The target is the HigA family addiction module antidote protein from Parasphingorhabdus.

Target sequence: MTLASRLFTKAVGHINNGLHNVHPGDVLHYDFGIGEEIEPAEIAHDTGIEVTKINALLHREIAVDADIDLRLGRYFRLPDGYFLRMQVDYDLERMHNLEDEDLIKITPRAI

Starting binder, the first baseline: MSKYFKVFKEIAREYNRKKPNIIIRAVRFKKNGVIILGAIVIKDGEKYAKLESAEELLEENNVSEEEVREVIDDFLSEF

In silico complex, binder last:
């Protein structure tokens, strides 16, 4: 056990609190510096993604699709699906958090 | 952006490439005035695990990037 490990808190197993739902736009802002180190217009120019789409992502107004994922992945040297996987997890978690009764009532098909 | 968060991001990227059945997300957010750095493990569509530390705590204790990487690697080796 490293001495530094005492400065970390970990939790393992099903976690239903303490973690927040993270949209790919938040990751682009906080992890990749878009809107701080990198202007939206610069990334739009370099990736060919419309600046309005970049801004919409940063504000959680649109979802990442395959075109956006591949372009941002090339720009940031990330594997295919990096942002798509985040989008999928964000969408699923949001739907689970809504606890929609119509969704919950769905019974699996018997096979 | 702190040197510690860059370590979280690098490791998340590495593990996402190596382990296709899980997703690792590096996060940096403010909670009660404290900047938290973390790695979130998503398995089977659910938040399965997290590892967190305060950015200031790492700085105050003069923790090295290698020490941070070792702790994260040890944590992620469980998955």
């Amino acid at each position: 056990m490293t001495l530094a490990s005492r400065l970390f808190t970990k939790a393992v197993g099903h976690i239903n609190n303490g973690l927040h739902n993270v949209h790919p736009g938040d990751v682009l802002h906080y992890d990749f510096g878009i809107g701080e180190e990198i202007e939206p217009a610069e990334i739009a120019h370099d990736t060919g993604i419309e600046v309005t789409k970049i801004n919409a992502l940063l504000h959680r107004e649109i979802a990442v699709d395959a075109d956006i994922d591949l372009r941002l992945g090339r720009y940031f040297r990330l594997p295919d699906g990096y942002f798509l996987r985040m989008q999928v997890d964000y969408d699923l978690e949001r739907m689970h958090n809504l606890e929609d009764e119509d969704l919950i009532k769905i019974t699996p098909r018997a096979i | 952006m702190s040197k510690y968060f860059k370590v979280f991001k690098e490791i998340a990227r590495e593990y996402n490439r190596k382990k296709p059945n899980i997703i690792i997300r590096a996060v940096r957010f403010k909670k009660n005035g404290v900047i938290i750095l973390g790695a979130i493990v998503i398995k089977d569509g659910e938040k399965y695990a997290k590892l967190e530390s305060a950015e200031e705590l790492l700085e105050e204790n003069n923790v090295s990037e290698e020490e941070v990487r070792e702790v994260i690697d040890d944590f992620l080796s469980e998955f």

Every structure and every outcome described here was computed, not measured in a laboratory.

The first round makes two changes to the binder, I40Y in strand 3 and Y48I in strand 4. The modelled interaction stays about as strong as before, so the baseline is kept. Together the changes move a tyrosine from one strand to another: position 40 gains a ring and a hydroxyl, while position 48 gives them up for a smaller, purely hydrophobic side chain. Neither the starting binder nor this variant settles into a placement on the target that can be trusted, so no contacts can be read for either residue, and the flat result has no structural explanation.

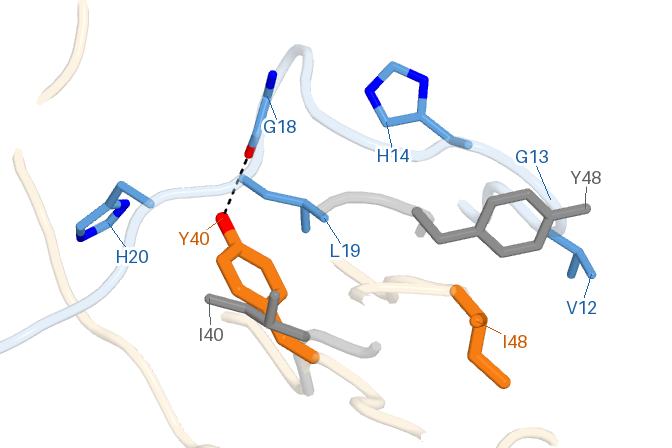
Close-up of I40Y and Y48I, with the old side chains in gray, the new ones in orange and the target's residues, among them V12, G13, H14 and L19, in blue. Here and below, any dashes link polar atoms that lie close in one sampled model; some don't hold up in repeat predictions, and the text doesn't count them.

The next round combines A26Y in a loop, E46L in strand 4 and L58K in helix 2. It comes out behind the baseline in the prediction, and the starting binder is retained. The changes put a large aromatic ring where there was a methyl group, remove a negative charge, and replace a greasy side chain with a charged one. Any of these could matter, but the model is again unsure how the binder sits, both before and after. The loss therefore can't be traced to a contact, or to one change of the three.

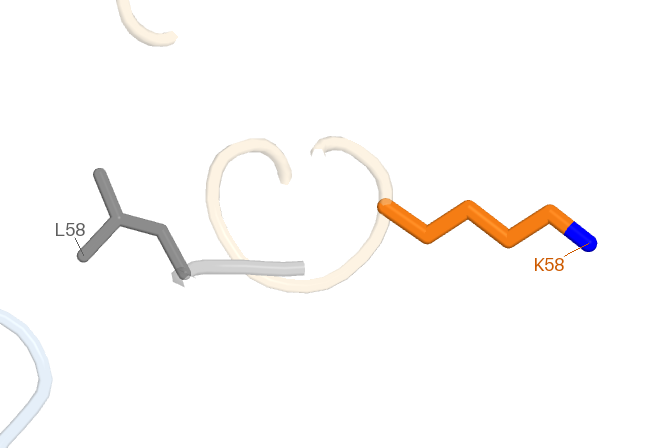
Close-up of L58K, with the old binder laid onto the new pose and no target residue close enough to be drawn.

R28K in strand 2 and K50R in strand 4 come next, a swap of the two long, positively charged residue types. The variant is about as likely to bind as the baseline, by the model, and the baseline does not move. Charge is preserved at both positions; what changes is the head group, since arginine's is broader and flatter than lysine's. With no dependable placement for either version, the contacts can't show whether that difference counts for anything here.

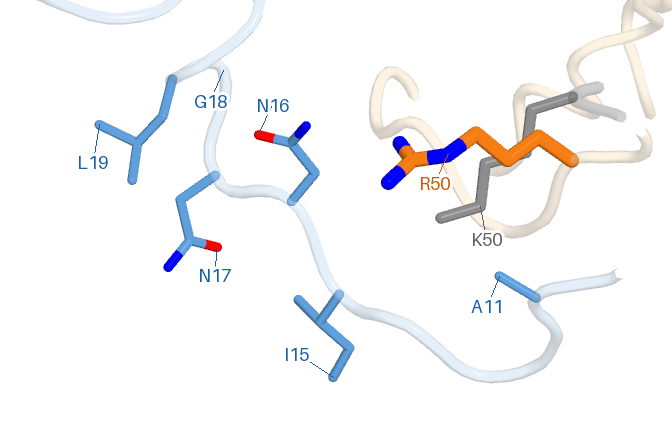
Close-up of K50R, with target residues A11, I15, N17 and L19 among those drawn.

Another round brings together V27P in a loop and two neighbors in strand 4, L51I and E52Q. The modelled interaction gets much stronger, and this variant becomes the baseline. It also has a placement clear enough to read. P27 rests against the target's Y30 and D31, I51 lies on F8 and K10, and Q52 pairs with T9 backbone to backbone. Because that last bond doesn't involve the side chain, it can't by itself explain why glutamine would be better than glutamate. One plausible contribution is the hydrophobic fit of I51 against F8. The earlier contacts are unknown and the three changes arrive together, so none can be given the credit alone.

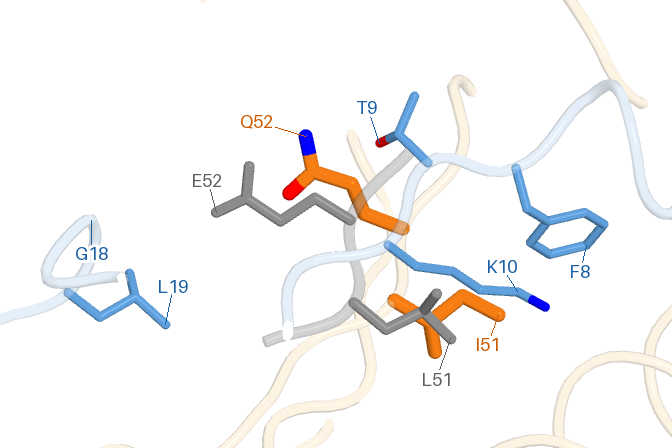
Close-up of L51I and E52Q, with target residues F8, T9, K10 and L19 among those drawn.

Now the changes are N16K in helix 1, I40P in strand 3 and V71I in helix 3. The variant falls far behind the new baseline in the prediction, and the baseline stands. Before the changes, N16 touches the target's P79 and Y82, I40 covers L19, and V71 sits against S5 and F8. Afterward the model no longer offers a reliable placement, so the replacements' contacts can't be described. Proline is a likely culprit: it has no backbone N–H to give to a neighboring strand, and it often disrupts strands. The other two changes may share the blame.

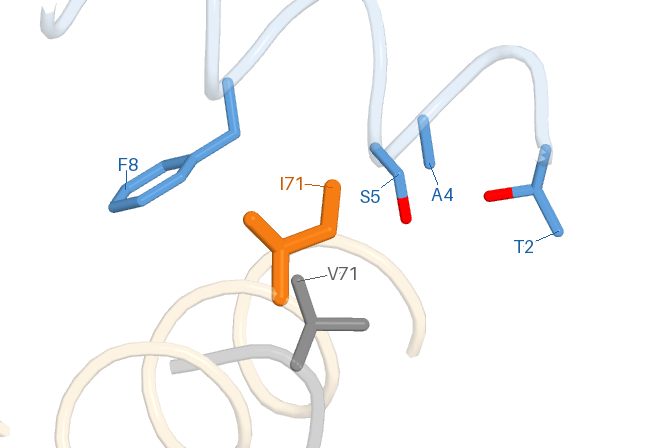
Close-up of V71I, with target residues T2, A4, S5 and F8 drawn.

K47L and S53V, both in strand 4, make up the following round. The modelled interface deteriorates sharply, and the baseline is unchanged. In the baseline, K47 only grazes the target's G13 and H14, whereas S53 uses its side chain to hydrogen-bond with the backbone of L7 and also lies against F8. Valine is close to serine in size but has no hydroxyl, so losing that bond may explain part of the drop. The variant's own placement is too uncertain to confirm this, and K47L changes at the same time.

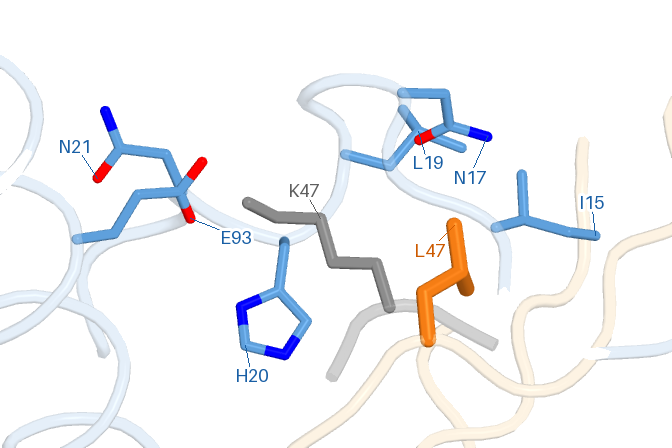
Close-up of K47L, with target residues I15, L19, H20 and E93 among those drawn.

Position 47 changes again, this time as K47T, alongside N21E in the loop after helix 1. There is a large predicted loss, and the baseline remains in place. Both original residues make only slight contact: N21 with the target's R85, K47 with G13 and H14. A glutamate near R85 might even be expected to help, since their charges are opposite. The recorded contacts are too small to account for so large a fall, and the variant has no trustworthy placement that would reveal more.

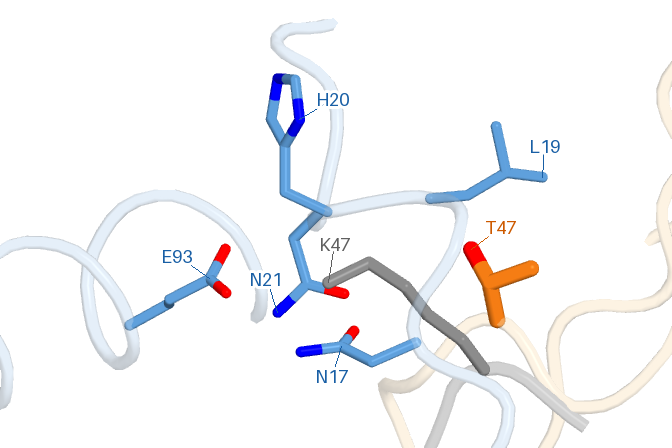
Close-up of K47T, with the variant laid onto the earlier design's pose and target residues N17, L19, H20, N21 and E93 drawn.

Q52R in strand 4 is paired with F75E in helix 3. This variant is less likely to bind than the baseline, by the model, so it is not carried forward. Its placement is readable, and instructive. R52 keeps the backbone pairing with the target's T9, and E75 still touches K10 while adding a salt bridge to it. Elsewhere, however, A49 loses its contact with V12, K50 its packing on A11, and I51 its packing on K10. The new salt bridge may simply not repay those losses along strand 4. An attractive local contact is no guarantee of a better interface.

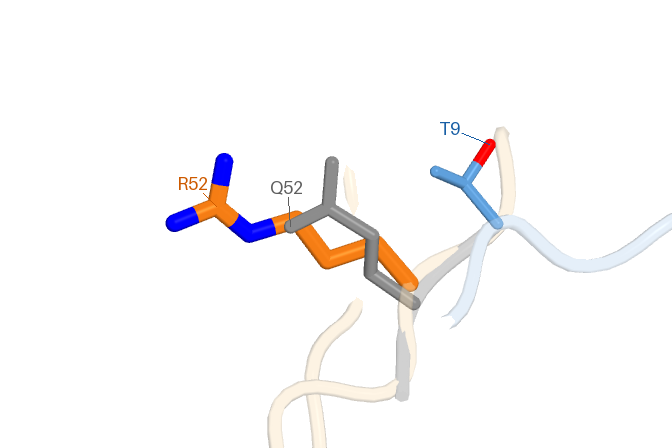
Close-up of Q52R, with target residue T9 drawn.

Three changes follow: F8M in helix 1, I24F in strand 1 and K50F in strand 4. The modelled interaction gets much weaker, and the baseline holds. The binder's F8 had been lying against the target's own F8. I24 bonds through its backbone to Y82, while K50 pairs with A11 through the backbone and packs on it too. Methionine is hydrophobic but has no aromatic ring, so F8M may cost some of the ring-to-ring contact. With the variant's placement unclear, the two added phenylalanines can't be ruled out as the cause.

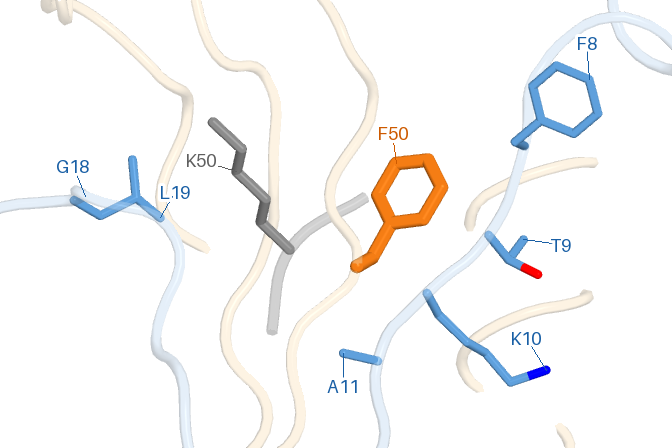
Close-up of K50F, with target residues F8, K10, A11 and L19 among those drawn.

The next set is R17K in helix 1, A26R in a loop and R28K in strand 2. It comes out far behind in the prediction, leaving the baseline as it was. R17 has only a light touch on the target's R77. A26 bonds through its backbone to D31, and R28 pairs with Y30 backbone to backbone. Arginine's charge might suit D31, but its bulk may not fit where alanine lets the loop come close. That is a tentative reading, because the variant's placement is uncertain and all three changes are made at once.

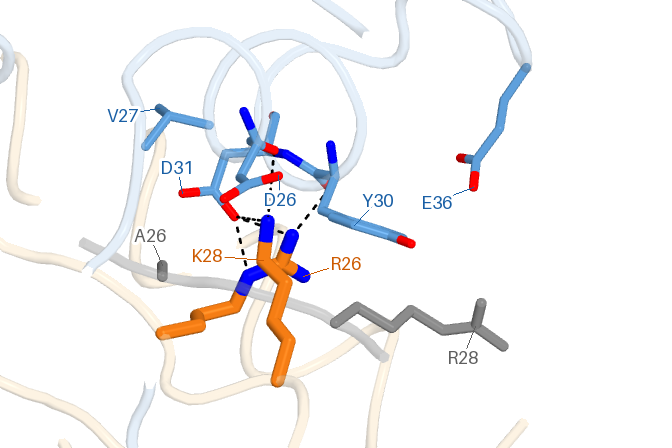
Close-up of A26R and R28K, with target residues D26, V27, Y30, D31 and E36 drawn.

R25P in strand 1 and L58I in helix 2 are tried together. The result is a steep predicted loss, and the baseline survives. R25 is a busy residue: it forms a salt bridge with the target's D31 and lies against V22, V27 and M86 as well. L58 packs on L7 and F8. Proline has no charge, so it cannot replace the salt bridge, a likely reason for much of the decline. L58I is a far gentler change, though its effect isn't separated out, and the new contacts can't be read with confidence.

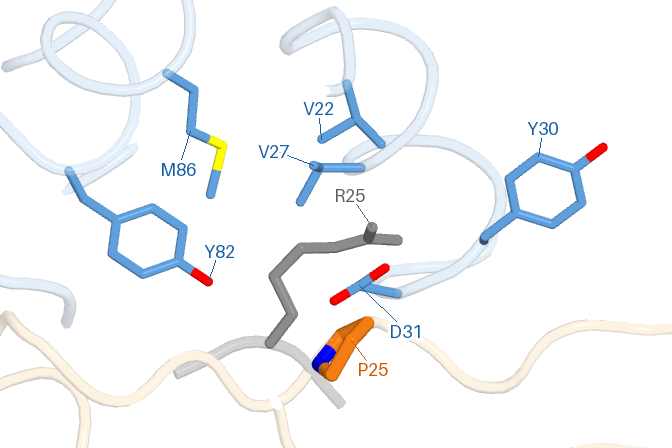
Close-up of R25P, with the variant laid onto the earlier design's pose and target residues V22, Y30, D31 and M86 among those drawn.

K9R and R13I both fall in helix 1. The modelled interface improves clearly, and the variant becomes the new baseline. K9 had barely reached the target's D31 and F32; R9 hydrogen-bonds through its side chain to the backbone of D31, packs on F32 and forms a salt bridge with E37. At position 13, an arginine had been packed close to R77, which carries the same charge. I13 keeps the packing without the repulsion, which may be part of the gain. Nearby, E10 now forms a salt bridge with R77, M1 packs on E37 and F5 on D31. Small contacts from A49 to V12 and from V63 to A4 disappear. The two changes aren't tested separately.

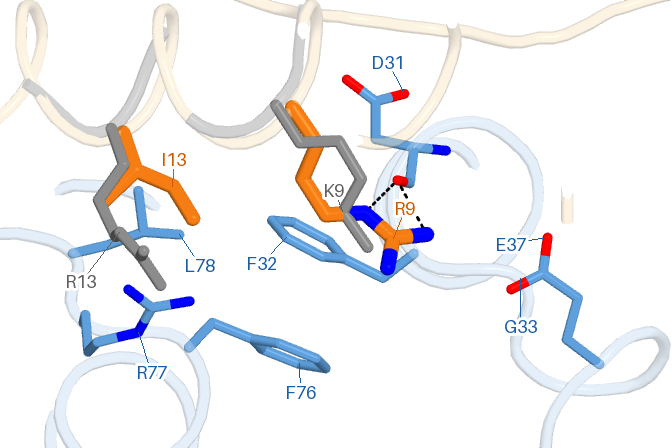
Close-up of K9R and R13I, with target residues D31, F32, E37 and R77 among those drawn.

A quieter-looking pair comes next, M1L at the start of the chain and R28K in strand 2. The variant is much less likely to bind than the baseline, by the model, and is set aside. K28 keeps the backbone pairing with the target's Y30, but L1 no longer holds a steady contact with E37. Farther away, R17 loses its side-chain bond to the backbone of R77, and E46 its backbone pairing with I15. New contacts from K47, K50 and Q52 to L19, F8 and L7 don't make up for this. Such mild substitutions give no clear reason for so large a drop.

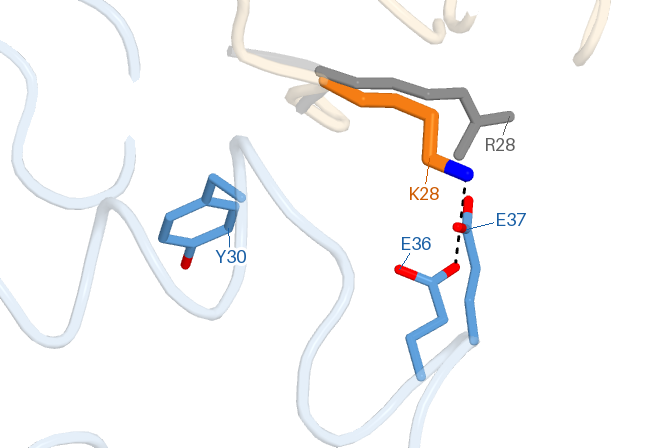
Close-up of R28K, with target residues Y30, E36 and E37 drawn.

M1F, N16G in helix 1 and Q52F in strand 4 form another round. The modelled interaction weakens greatly, and the baseline stays. The whole binder shifts on the target. N16 had packed on L78 and Y82, while G16, with no side chain to offer, only brushes P79. F52 lies on F8 but gives up the backbone pairing with T9, and F1 loses M1's contact with E37. The salt bridge from E10 to R77 goes as well, though K47 gains one with E93. Glycine's missing side chain may contribute, but the shift blurs the role of each change.

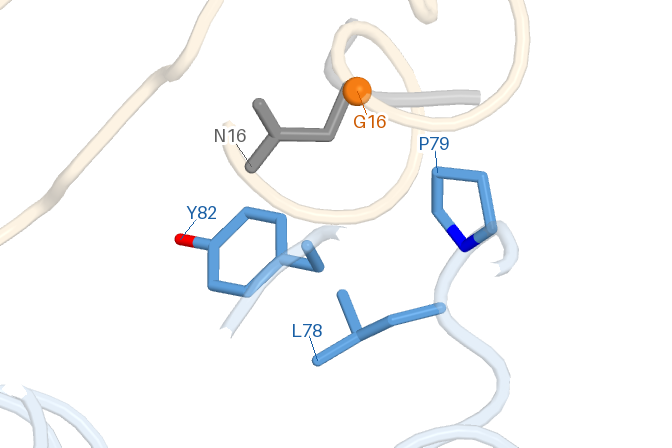
Close-up of N16G, with target residues L78, P79 and Y82 drawn.

Position 1 changes once more in M1Y, joined by K47Y in strand 4 and N61F in helix 2. There is a severe predicted loss, and the baseline is not replaced. Y1 makes no lasting contact with the target, F61 still packs on L7 as N61 did, and Y47 moves from H14 to L19. Meanwhile E46 loses its backbone pairing with I15, and Y48 its pairing with G13. Tyrosine's bulky ring at position 47 may disturb the strand around it, although the other two changes could also be involved.

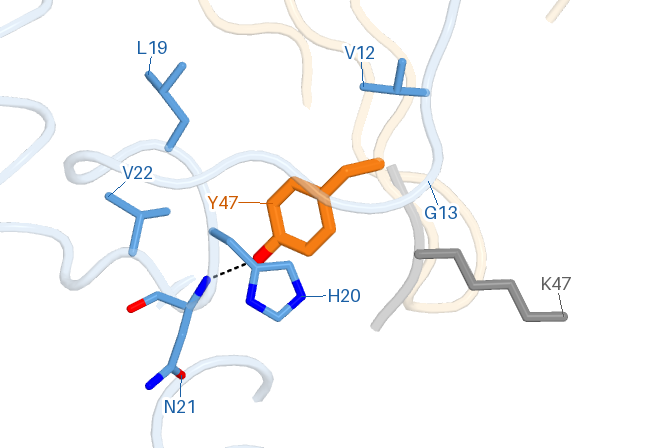
Close-up of K47Y, with the old binder laid onto the new pose and target residues G13, L19, H20 and V22 among those drawn.

The changes here are P20Q in a loop, with I51N and S53I in strand 4. The variant comes out far behind in the prediction, and the baseline is kept. P20 packs on the target's P79 and bonds through its backbone to R85; I51 covers F8 and K10; S53 makes its side-chain bond to the backbone of L7. Asparagine is polar, a poor substitute for isoleucine against F8, which may account for some of the loss. Isoleucine at 53 also lacks serine's hydroxyl. No dependable placement remains to show which change hurts most.

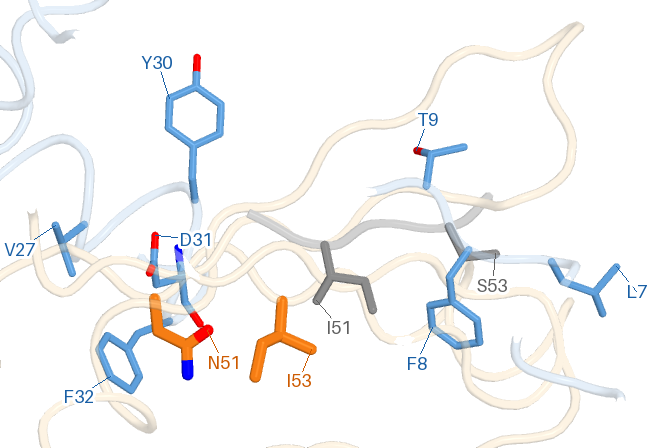
Close-up of I51N and S53I, with the variant laid onto the earlier design's pose and target residues L7, F8, T9 and D31 among those drawn.

The best design overall is therefore the one carrying V27P + L51I + E52Q + K9R + R13I, predicted to bind far better than the starting binder.

Final binder: MSKYFKVFREIAIEYNRKKPNIIIRAPRFKKNGVIILGAIVIKDGEKYAKIQSAEELLEENNVSEEEVREVIDDFLSEF

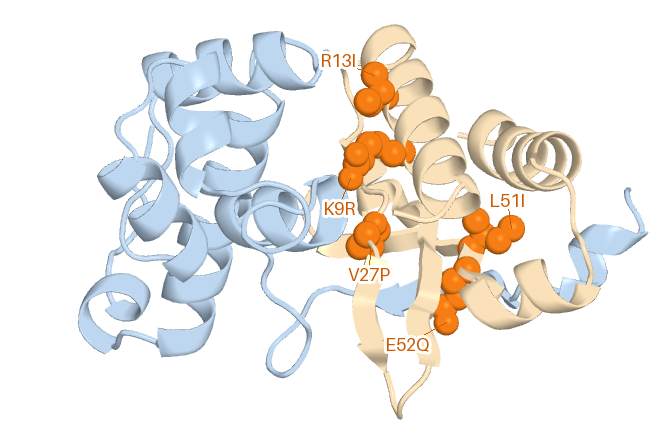
The whole final complex, with the target in pale blue, the binder in pale orange and the side chains that differ from the start shown as orange spheres.

What the predictions favor for this target is a binder that meets its exposed strand with a strand of its own. Binder residues E46, Y48, K50 and Q52 pair through their backbones with the target's I15, G13, A11 and T9, so this edge needs residues that sit comfortably in a strand. Around the target's L7 and F8, hydrophobic side chains suit best: I51, L57, L58, V68 and V71. S53 is the polar exception, and both replacements without a hydroxyl accompany large predicted losses.

The acidic patch at D31 and E37 calls for positive charge, supplied by R25 and R9. Near R77, the model favors a negative residue at position 10 and an uncharged, hydrophobic one at 13. A26 is best left small, as both larger replacements accompany losses. K47 is best left alone too: leucine, threonine and tyrosine all appear in much weaker variants. The same caution covers M1, whose three replacements each lose the contact with E37. Since every round combines changes, these are leanings rather than isolated effects, and a new contact is worth having only if the strand pairing and the packing around F8 survive it.